Mutating a minibinder against a bacterial sulfotransferase family protein

Target, a bacterial sulfotransferase family protein: MLVSHGHQFIYTKTLKTASTSVEAYFEPFCVEEGALNLSRIREESVSDAGIVGFRGPGKPEGCRWWNHMPAAQIREQLGEAIWTRYFKFCVIRNPYEKAVSAFYFARSQGAIQPDPHASDSAQFESWLVSHGPPIDRNKYLIEGQFCLNDVIRHESLAADLERICARLKLPWNADALPRLKTGSRPKTAIAQALYTEQSRRLVEAAYKFELDYFGYTFPSS

Starting binder: QDDDDDDDDEDYLFELIIKDYYKQQGKIVSDNDIDSIIEKNSSFLLAMASSGEFNFQEILEALKQKQ

Modelled complex:
């Protein structure tokens, strides 16, 4: 998560949305000159320039600001005046694509054992039943209500970054956006090949808010 | 098109590990219980993630010993 005092913005960090690349883009505006640390795992930083939450797993003991800190807790710790005044945003992604990304990530990390007797589609459906997809709506909802001013869509990342930079009166520099990693997802693993009627219903039930509120539909082509 | 994912989402991965731990005991675990377990074990999980020696089964065994 990020807070910029100089530019009056708050960034909440979602899962499987390229949210770390967007964090890295805005992080220079949240630290004092020479204090930038883009390491994969790094300590929290608090200064007159802003707040940079701990980057890494979980909430370390004694940590005040951490990686995927929920919006409600950020509001509570900042106070209502700063929360209300600052421009708030996060990254969102098509829930059907987010679920597929999470499946292949989990399998690449050994959290799902490959089954040579089952298709990827069957394994994906089984995984949705047993574990469910990543749910991170507490990064953009407080008490069931959307609490941010805007969103960056994974599907239009550069255009939305440019728009938000214009809103914040920040320079837009396309070269400053870190290159996205090669994912663990095969190119042939398109949503149409992976989803069944049941796995689609499971994702639609899990992400009903995001589908309705953000207007996402099942990916075409 | 491409699954351009720049996040190593260790938090989601640890959620999966914890669910598997409880499933092996025939139990269901709530999201609040998962968050509490991650917080109580955050120094151990950070050490495992920082080492680059991420092993799902070893993390499961370590969580069993800390319970």
């Amino acid at each position: 998560m990020l807070v910029s005092h100089g530019h009056q913005f708050i960034y909440t960090k979602t899962l499987k949305t390229a949210s770390t690349s967007v964090e890295a883009y805005f992080e220079p505006f949240c630290v004092e000159e020479g204090a930038l640390n883009l390491s994969r795992i790094r300590e929290e930083s608090v200064s007159d320039a802003g707040i940079v939450g701990f980057r890494g797993p979980g909430k370390p003991e004694g940590c005040r600001w951490w990686n995927h800190m929920p919006a409600a807790q950020i509001r509570e710790q900042l106070g209502e005046a700063i929360w209300t005044r600052y421009f708030k945003f996060c990254v969102i992604r098509n829930p059907y694509e987010k679920a597929v990304s999470a499946f292949y990530f989990a399998r690449s990390q050994g959290a799902i054992q490959p089954d040579p007797h089952a298709s990827d589609s069957a394994q994906f459906e089984s995984w949705l039943v047993s574990h469910g997809p990543p749910i991170d709506r507490n990064k953009y909802l407080i008490e069931g209500q959307f609490c941010l001013n805007d969103v960056i869509r994974h599907e239009s990342l550069a255009a939305d970054l440019e728009r938000i930079c214009a809103r914040l009166k920040l320079p837009w520099n396309a070269d400053a956006l870190p290159r996205l990693k090669t994912g663990s997802r095969p190119k042939t693993a398109i949503a149409q090949a992976l989803y069944t009627e049941q796995s689609r219903r499971l994702v639609e039930a899990a992400y009903k808010f995001e589908l309705d509120y953000f207007g996402y539909t099942f990916p075409s082509s | 098109q491409d699954d351009d994912d720049d996040d190593d989402d260790e938090d989601y991965l640890f959620e999966l590990i914890i669910k598997d731990y409880y499933k092996q005991q025939g139990k269901i675990v709530s999201d609040n219980d998962i968050d509490s377990i991650i917080e109580k074990n955050s120094s151990f999980l950070l050490a495992m993630a920082s080492s680059g020696e991420f092993n799902f089964q070893e993390i499961l065994e370590a969580l069993k010993q800390k319970q």

All structures and outcomes here are computed predictions, and none comes from an experiment.

1. The first trial combines L16R and K19R on the binder's first helix. L16 rests against target A106, A111 and H131, while K19 hydrogen-bonds to the H131 backbone. The variant is thought to be far less able to bind than the starting design, which remains the incumbent. Its position on the target is too uncertain to assign contacts. Putting charge into leucine's largely nonpolar site is a plausible cause, but neither mutation is tested alone.

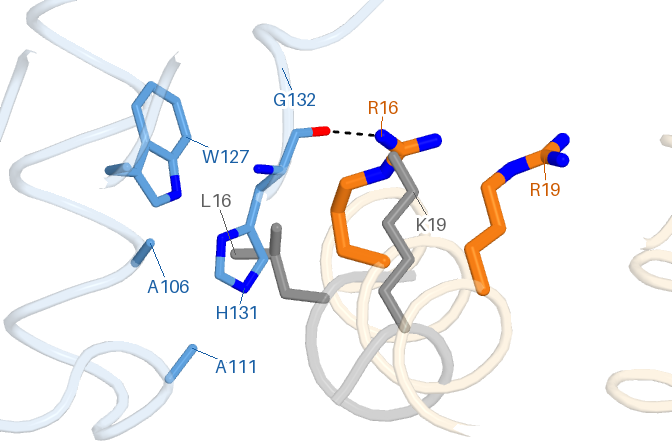
L16R and K19R near target A106, A111 and H131, with old side chains gray, new ones orange and target residues blue. In every panel, a dashed line is a polar contact in that particular model; the discussion ignores those that don't recur across predictions.

2. D3Y replaces an aspartate in the binder's acidic N-terminal tail that salt-bridges to target R93 and contacts S101 and R185. Binding is predicted to be about as strong, so the incumbent stays. The tyrosine lies against target A18, L157, L177 and R179 instead, suggesting that the tail can trade polar contacts for packing.

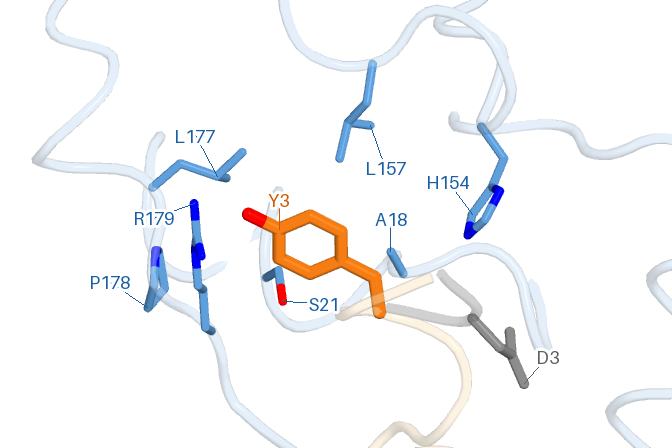
D3Y near target A18, L157, L177 and R179, with the old binder overlaid on the new pose.

3. This trial pairs D3S with D9N, altering the tail aspartates that salt-bridge to target R93 and K16, respectively. The variant is modelled as neither stronger nor weaker, and is set aside. S3 touches target L180, while N9 hydrogen-bonds to K16 and meets F105. Binder D4 takes over the R93 bridge, so neighboring aspartates may be able to cover for one another.

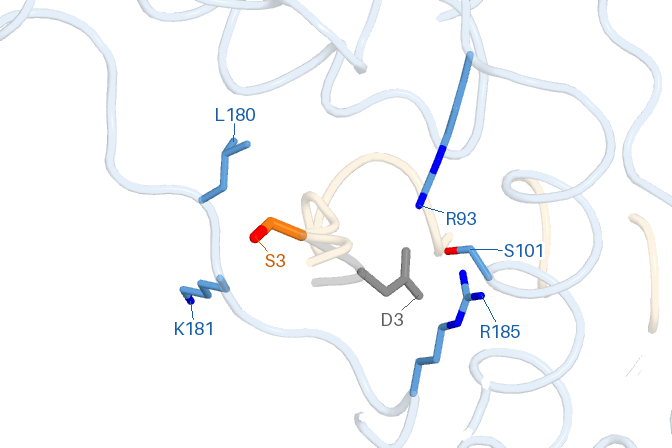
D3S with target R93, S101 and L180.

4. E39S shortens a glutamate on the binder's second helix that forms a salt bridge with target K59. Predicted binding holds, and the incumbent is unchanged. The serine still touches K59 and hydrogen-bonds to its backbone, while binder S42 loses its own bond there. The charge pair appears dispensable.

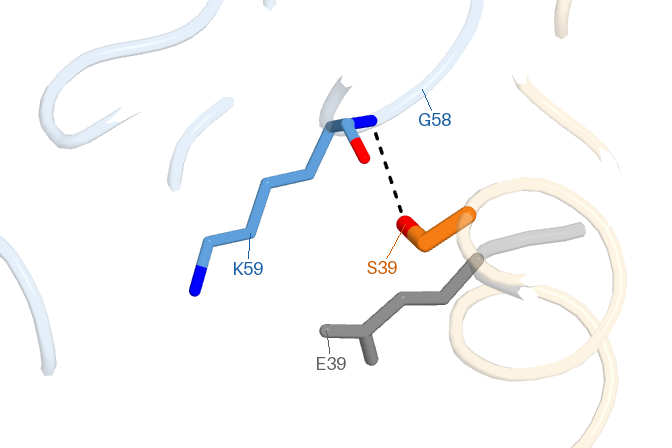
E39S beside target G58 and K59.

5. D6S changes a tail residue that sits against target A18 and T20 and hydrogen-bonds to S21. The variant is thought to be about as able to bind, and is not kept. Serine hydrogen-bonds to target K181 instead, as might be expected of a flexible tail with alternative partners.

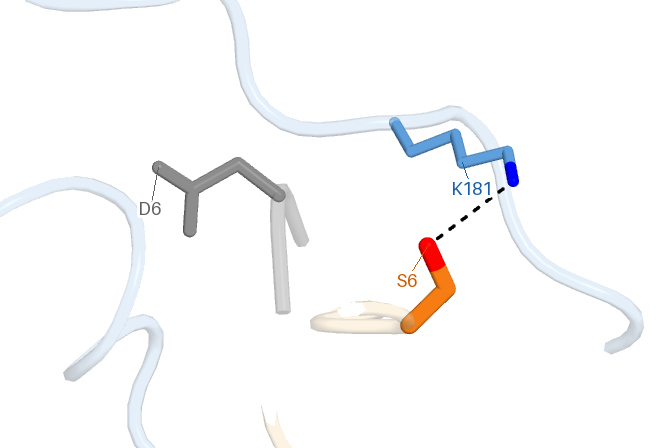
D6S and target K181, with the old binder overlaid on the new pose.

6. Next come D7S and L46K. Binder D7 only grazes target K16 and F105, whereas L46, on the second helix, rests on I41, F54 and P57. The pair is expected to bind about as strongly as the incumbent, which stays. S7 makes only faint contact. K46 keeps target F54 and gains a salt bridge to E43, which may offset the lost hydrophobic packing.

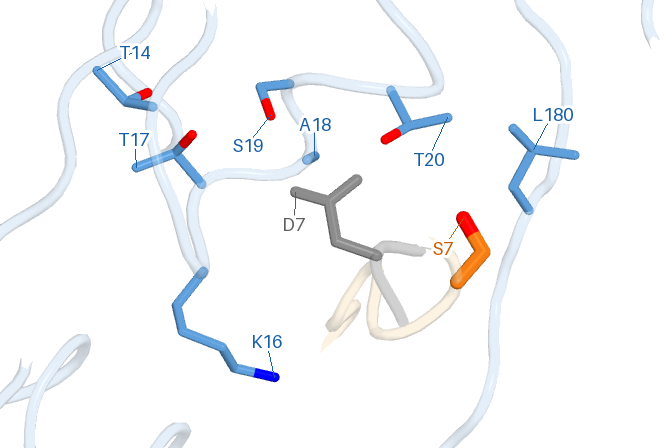
D7S near target K16, T20 and L180.

7. D8N removes the charge from a tail residue that just brushes target R40. The variant is computed to be neither stronger nor weaker, so D8 stays. The asparagine finds no lasting partner, and there was probably little to lose.

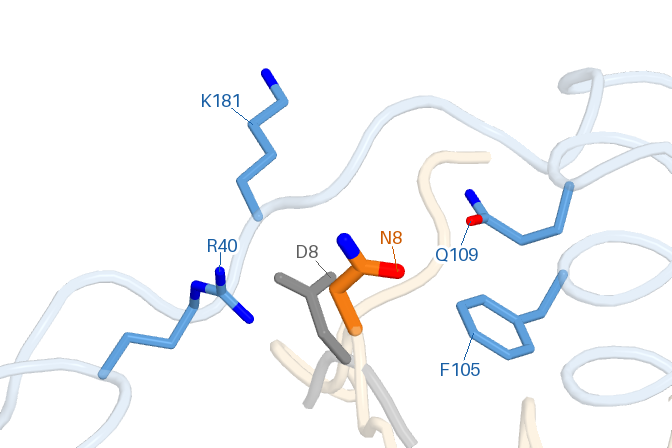
D8N with target R40, F105 and Q109.

8. L16Y puts an aromatic ring where the binder's leucine meets target A106, A111 and H131. Predicted binding worsens, and the leucine is retained. Tyrosine hydrogen-bonds to the A111 backbone and reaches I112 and W127, but leaves A106, and some tail contacts disappear. Together with trial 1, this suggests a site suited to a compact nonpolar side chain.

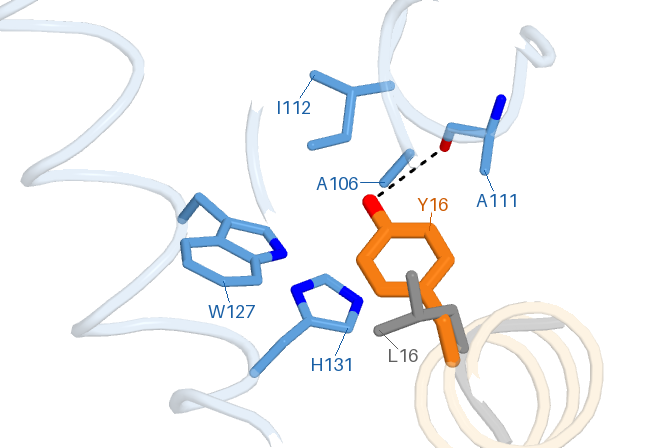
L16Y among target A106, A111, I112, W127 and H131.

9. D7S is now tried alone, replacing the aspartate that skims target K16 and F105. The variant is thought to bind about as well as the incumbent, and is not adopted. Serine has no persistent target contact. This also suggests that L46K was roughly neutral in trial 6.

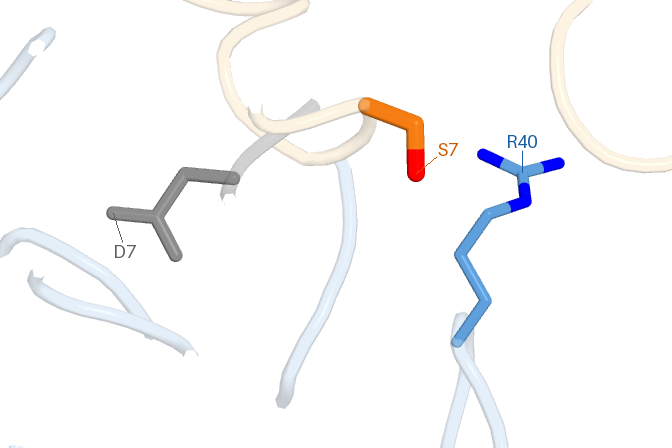
D7S and target R40, with the old binder overlaid on the new pose.

10. Y12W and S50W add two tryptophans. Binder Y12, on the first helix, nestles against target A102, W127 and P134 and hydrogen-bonds to the G132 backbone, while S50, in a loop, hardly reaches I41. The variant is expected to bind less strongly and is dropped. W12 adds contacts with target L15 and A106 but lacks the G132 bond, and W50 leans on I41. Extra bulk or the missing hydroxyl could be responsible, though the mutations cannot be separated.

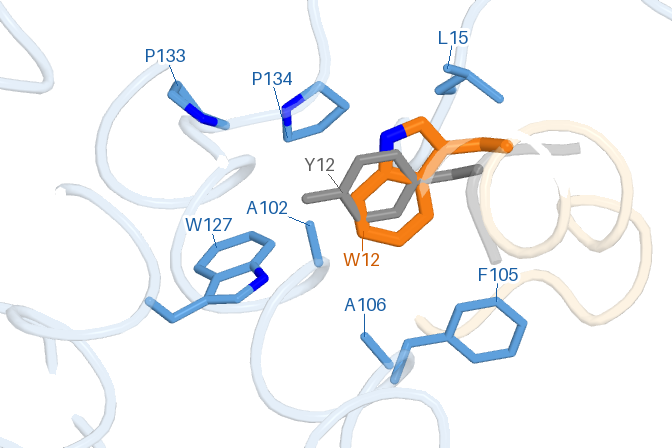
Y12W among target L15, A102, A106, W127 and P134.

11. D11Q changes a first-helix residue that lies against target P57 and H68 and hydrogen-bonds to the G58 backbone. The variant is predicted to be the stronger binder and becomes the incumbent. Glutamine keeps H68 and the G58 bond while exchanging P57 for L15. A longer, neutral side chain may fit this partly nonpolar spot more comfortably, especially beside so many acidic binder residues.

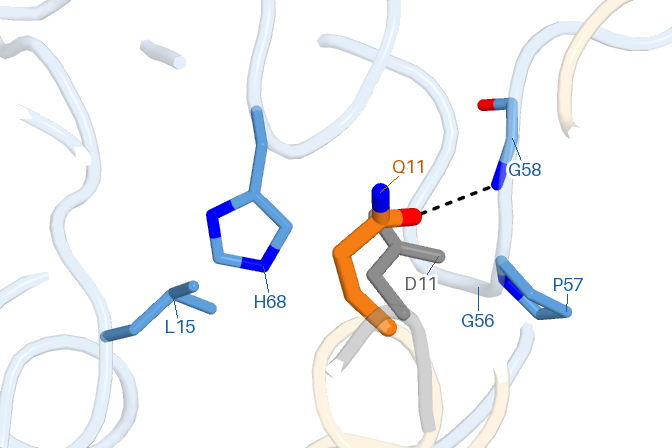
D11Q with target L15, P57, G58 and H68.

12. D20E lengthens an acidic side chain on the first helix. Binder D20 hydrogen-bonded to target H131 at the start, but is only marginally in contact with it in the incumbent. Predicted binding improves, and the mutation is carried forward. E20 makes the hydrogen bond to H131, probably because the extra methylene brings the same charge within reach.

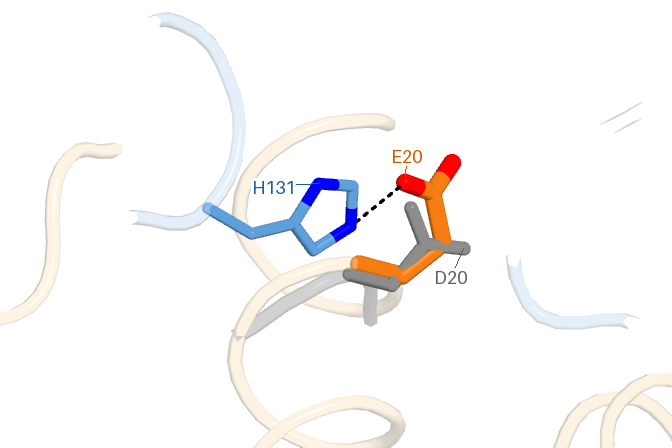
D20E beside target H131.

13. K23F is combined with E39S. Binder K23 sits at the fringe of target S130 and H131, and E39 salt-bridges to K59. The variant is thought to be better able to bind, so both mutations enter the incumbent. F23 lies against S130 and H131, and S39 bonds to the K59 backbone as in trial 4. Since E39S was neutral there, the phenylalanine is the likelier contributor.

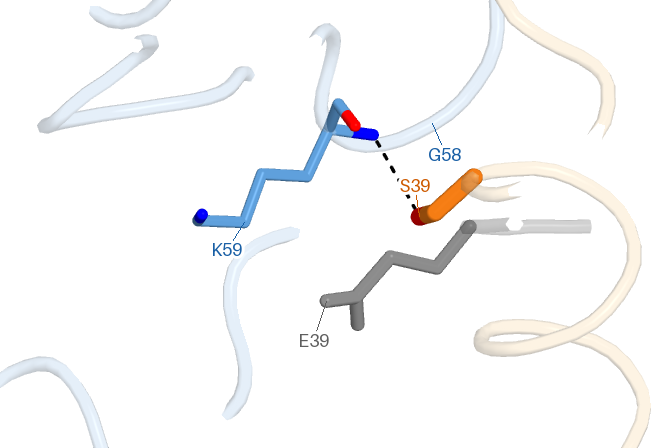
E39S next to target G58 and K59.

14. D3L revisits the tail, where binder D3 now only grazes target H154, L180, K181 and T182. Binding is expected to be about as strong, and the incumbent stands. Leucine is similarly loose near H154 and L180. With tyrosine and serine also tolerated earlier, this position appears to have little preference.

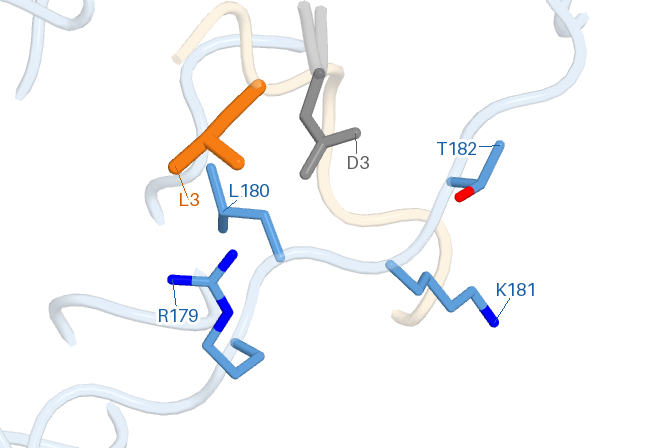
D3L near target L180, K181 and T182.

15. L13K puts a charge on the first helix, where leucine rests against target F105 and Q109. The variant is modelled as neither stronger nor weaker, and L13 stays. Lysine keeps both contacts, presumably through its aliphatic stem, but comes close to the like-charged target R40. New bonds from binder K19 to the backbone of target G132 and P133 may compensate.

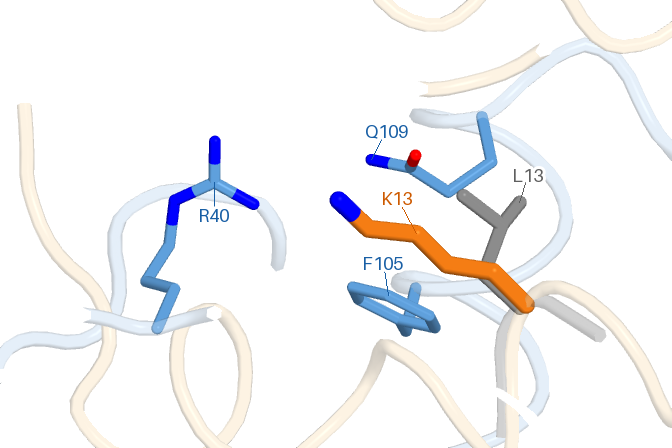
L13K with target R40, F105 and Q109.

16. L13F is paired with D31S. Binder L13 contacts target F105 and Q109, and D31, on the second helix, touches I135. Predicted binding holds, and neither mutation is kept. Both new residues retain their predecessors' partners, so these sites seem to accept several kinds of side chain.

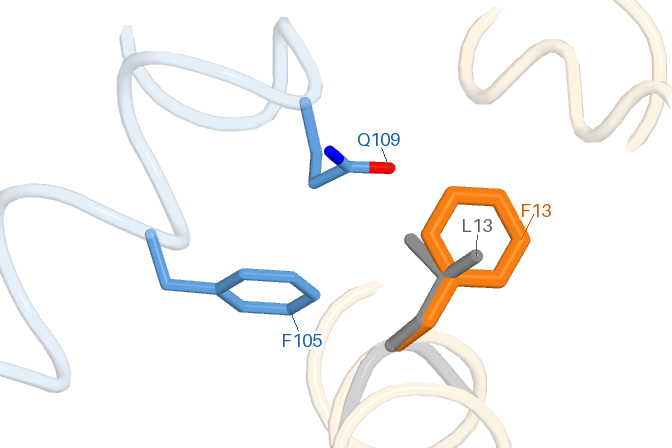
L13F beside target F105 and Q109.

17. F23K restores the binder's original lysine where phenylalanine covers target S130 and H131. The variant is thought to be less able to bind, so F23 remains. Lysine scarcely reaches either residue. Because S39 is still present, this isolates the benefit of phenylalanine, whose flat ring probably offers a better packing surface than a flexible, charged chain.

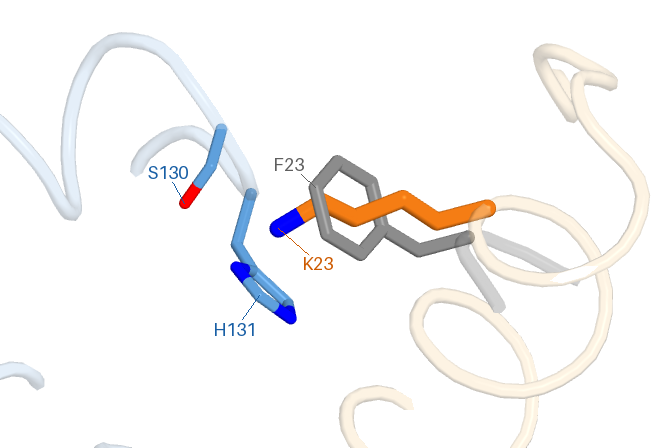
F23K beside target S130 and H131.

The best design overall comes from trial 13 and carries D11Q, D20E, K23F and E39S. It is predicted to bind far better than the start, with a confidently modelled interface.

Final binder: QDDDDDDDDEQYLFELIIKEYYFQQGKIVSDNDIDSIISKNSSFLLAMASSGEFNFQEILEALKQKQ

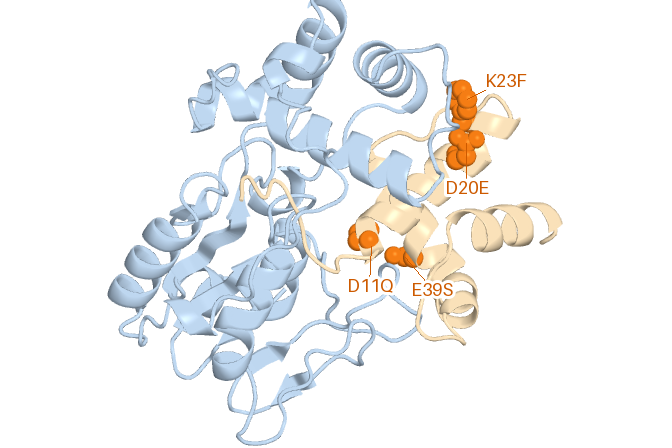
The final complex, with the target pale blue, the binder pale orange and side chains that differ from the start as orange spheres.

The predictions favor an interface carried by the binder's first helix. They prefer neutral glutamine at 11 against target L15 and H68, glutamate at 20 to reach H131, and phenylalanine at 23 over S130 and H131. Leucine at 16 suits target F105 and A106, and tyrosine at 12 is worth keeping against A102, F105 and P134. Binder E10 pairs with target R40, while F14, I38, L45 and L46 gather around target P57, although of these only L46 is varied.

Binder positions 13, 31, 39 and 46 and the tested tail positions look permissive, and changing them offers no clear predicted gain. The predictions argue against tyrosine at 16, lysine at 23, and the combinations L16R with K19R and Y12W with S50W.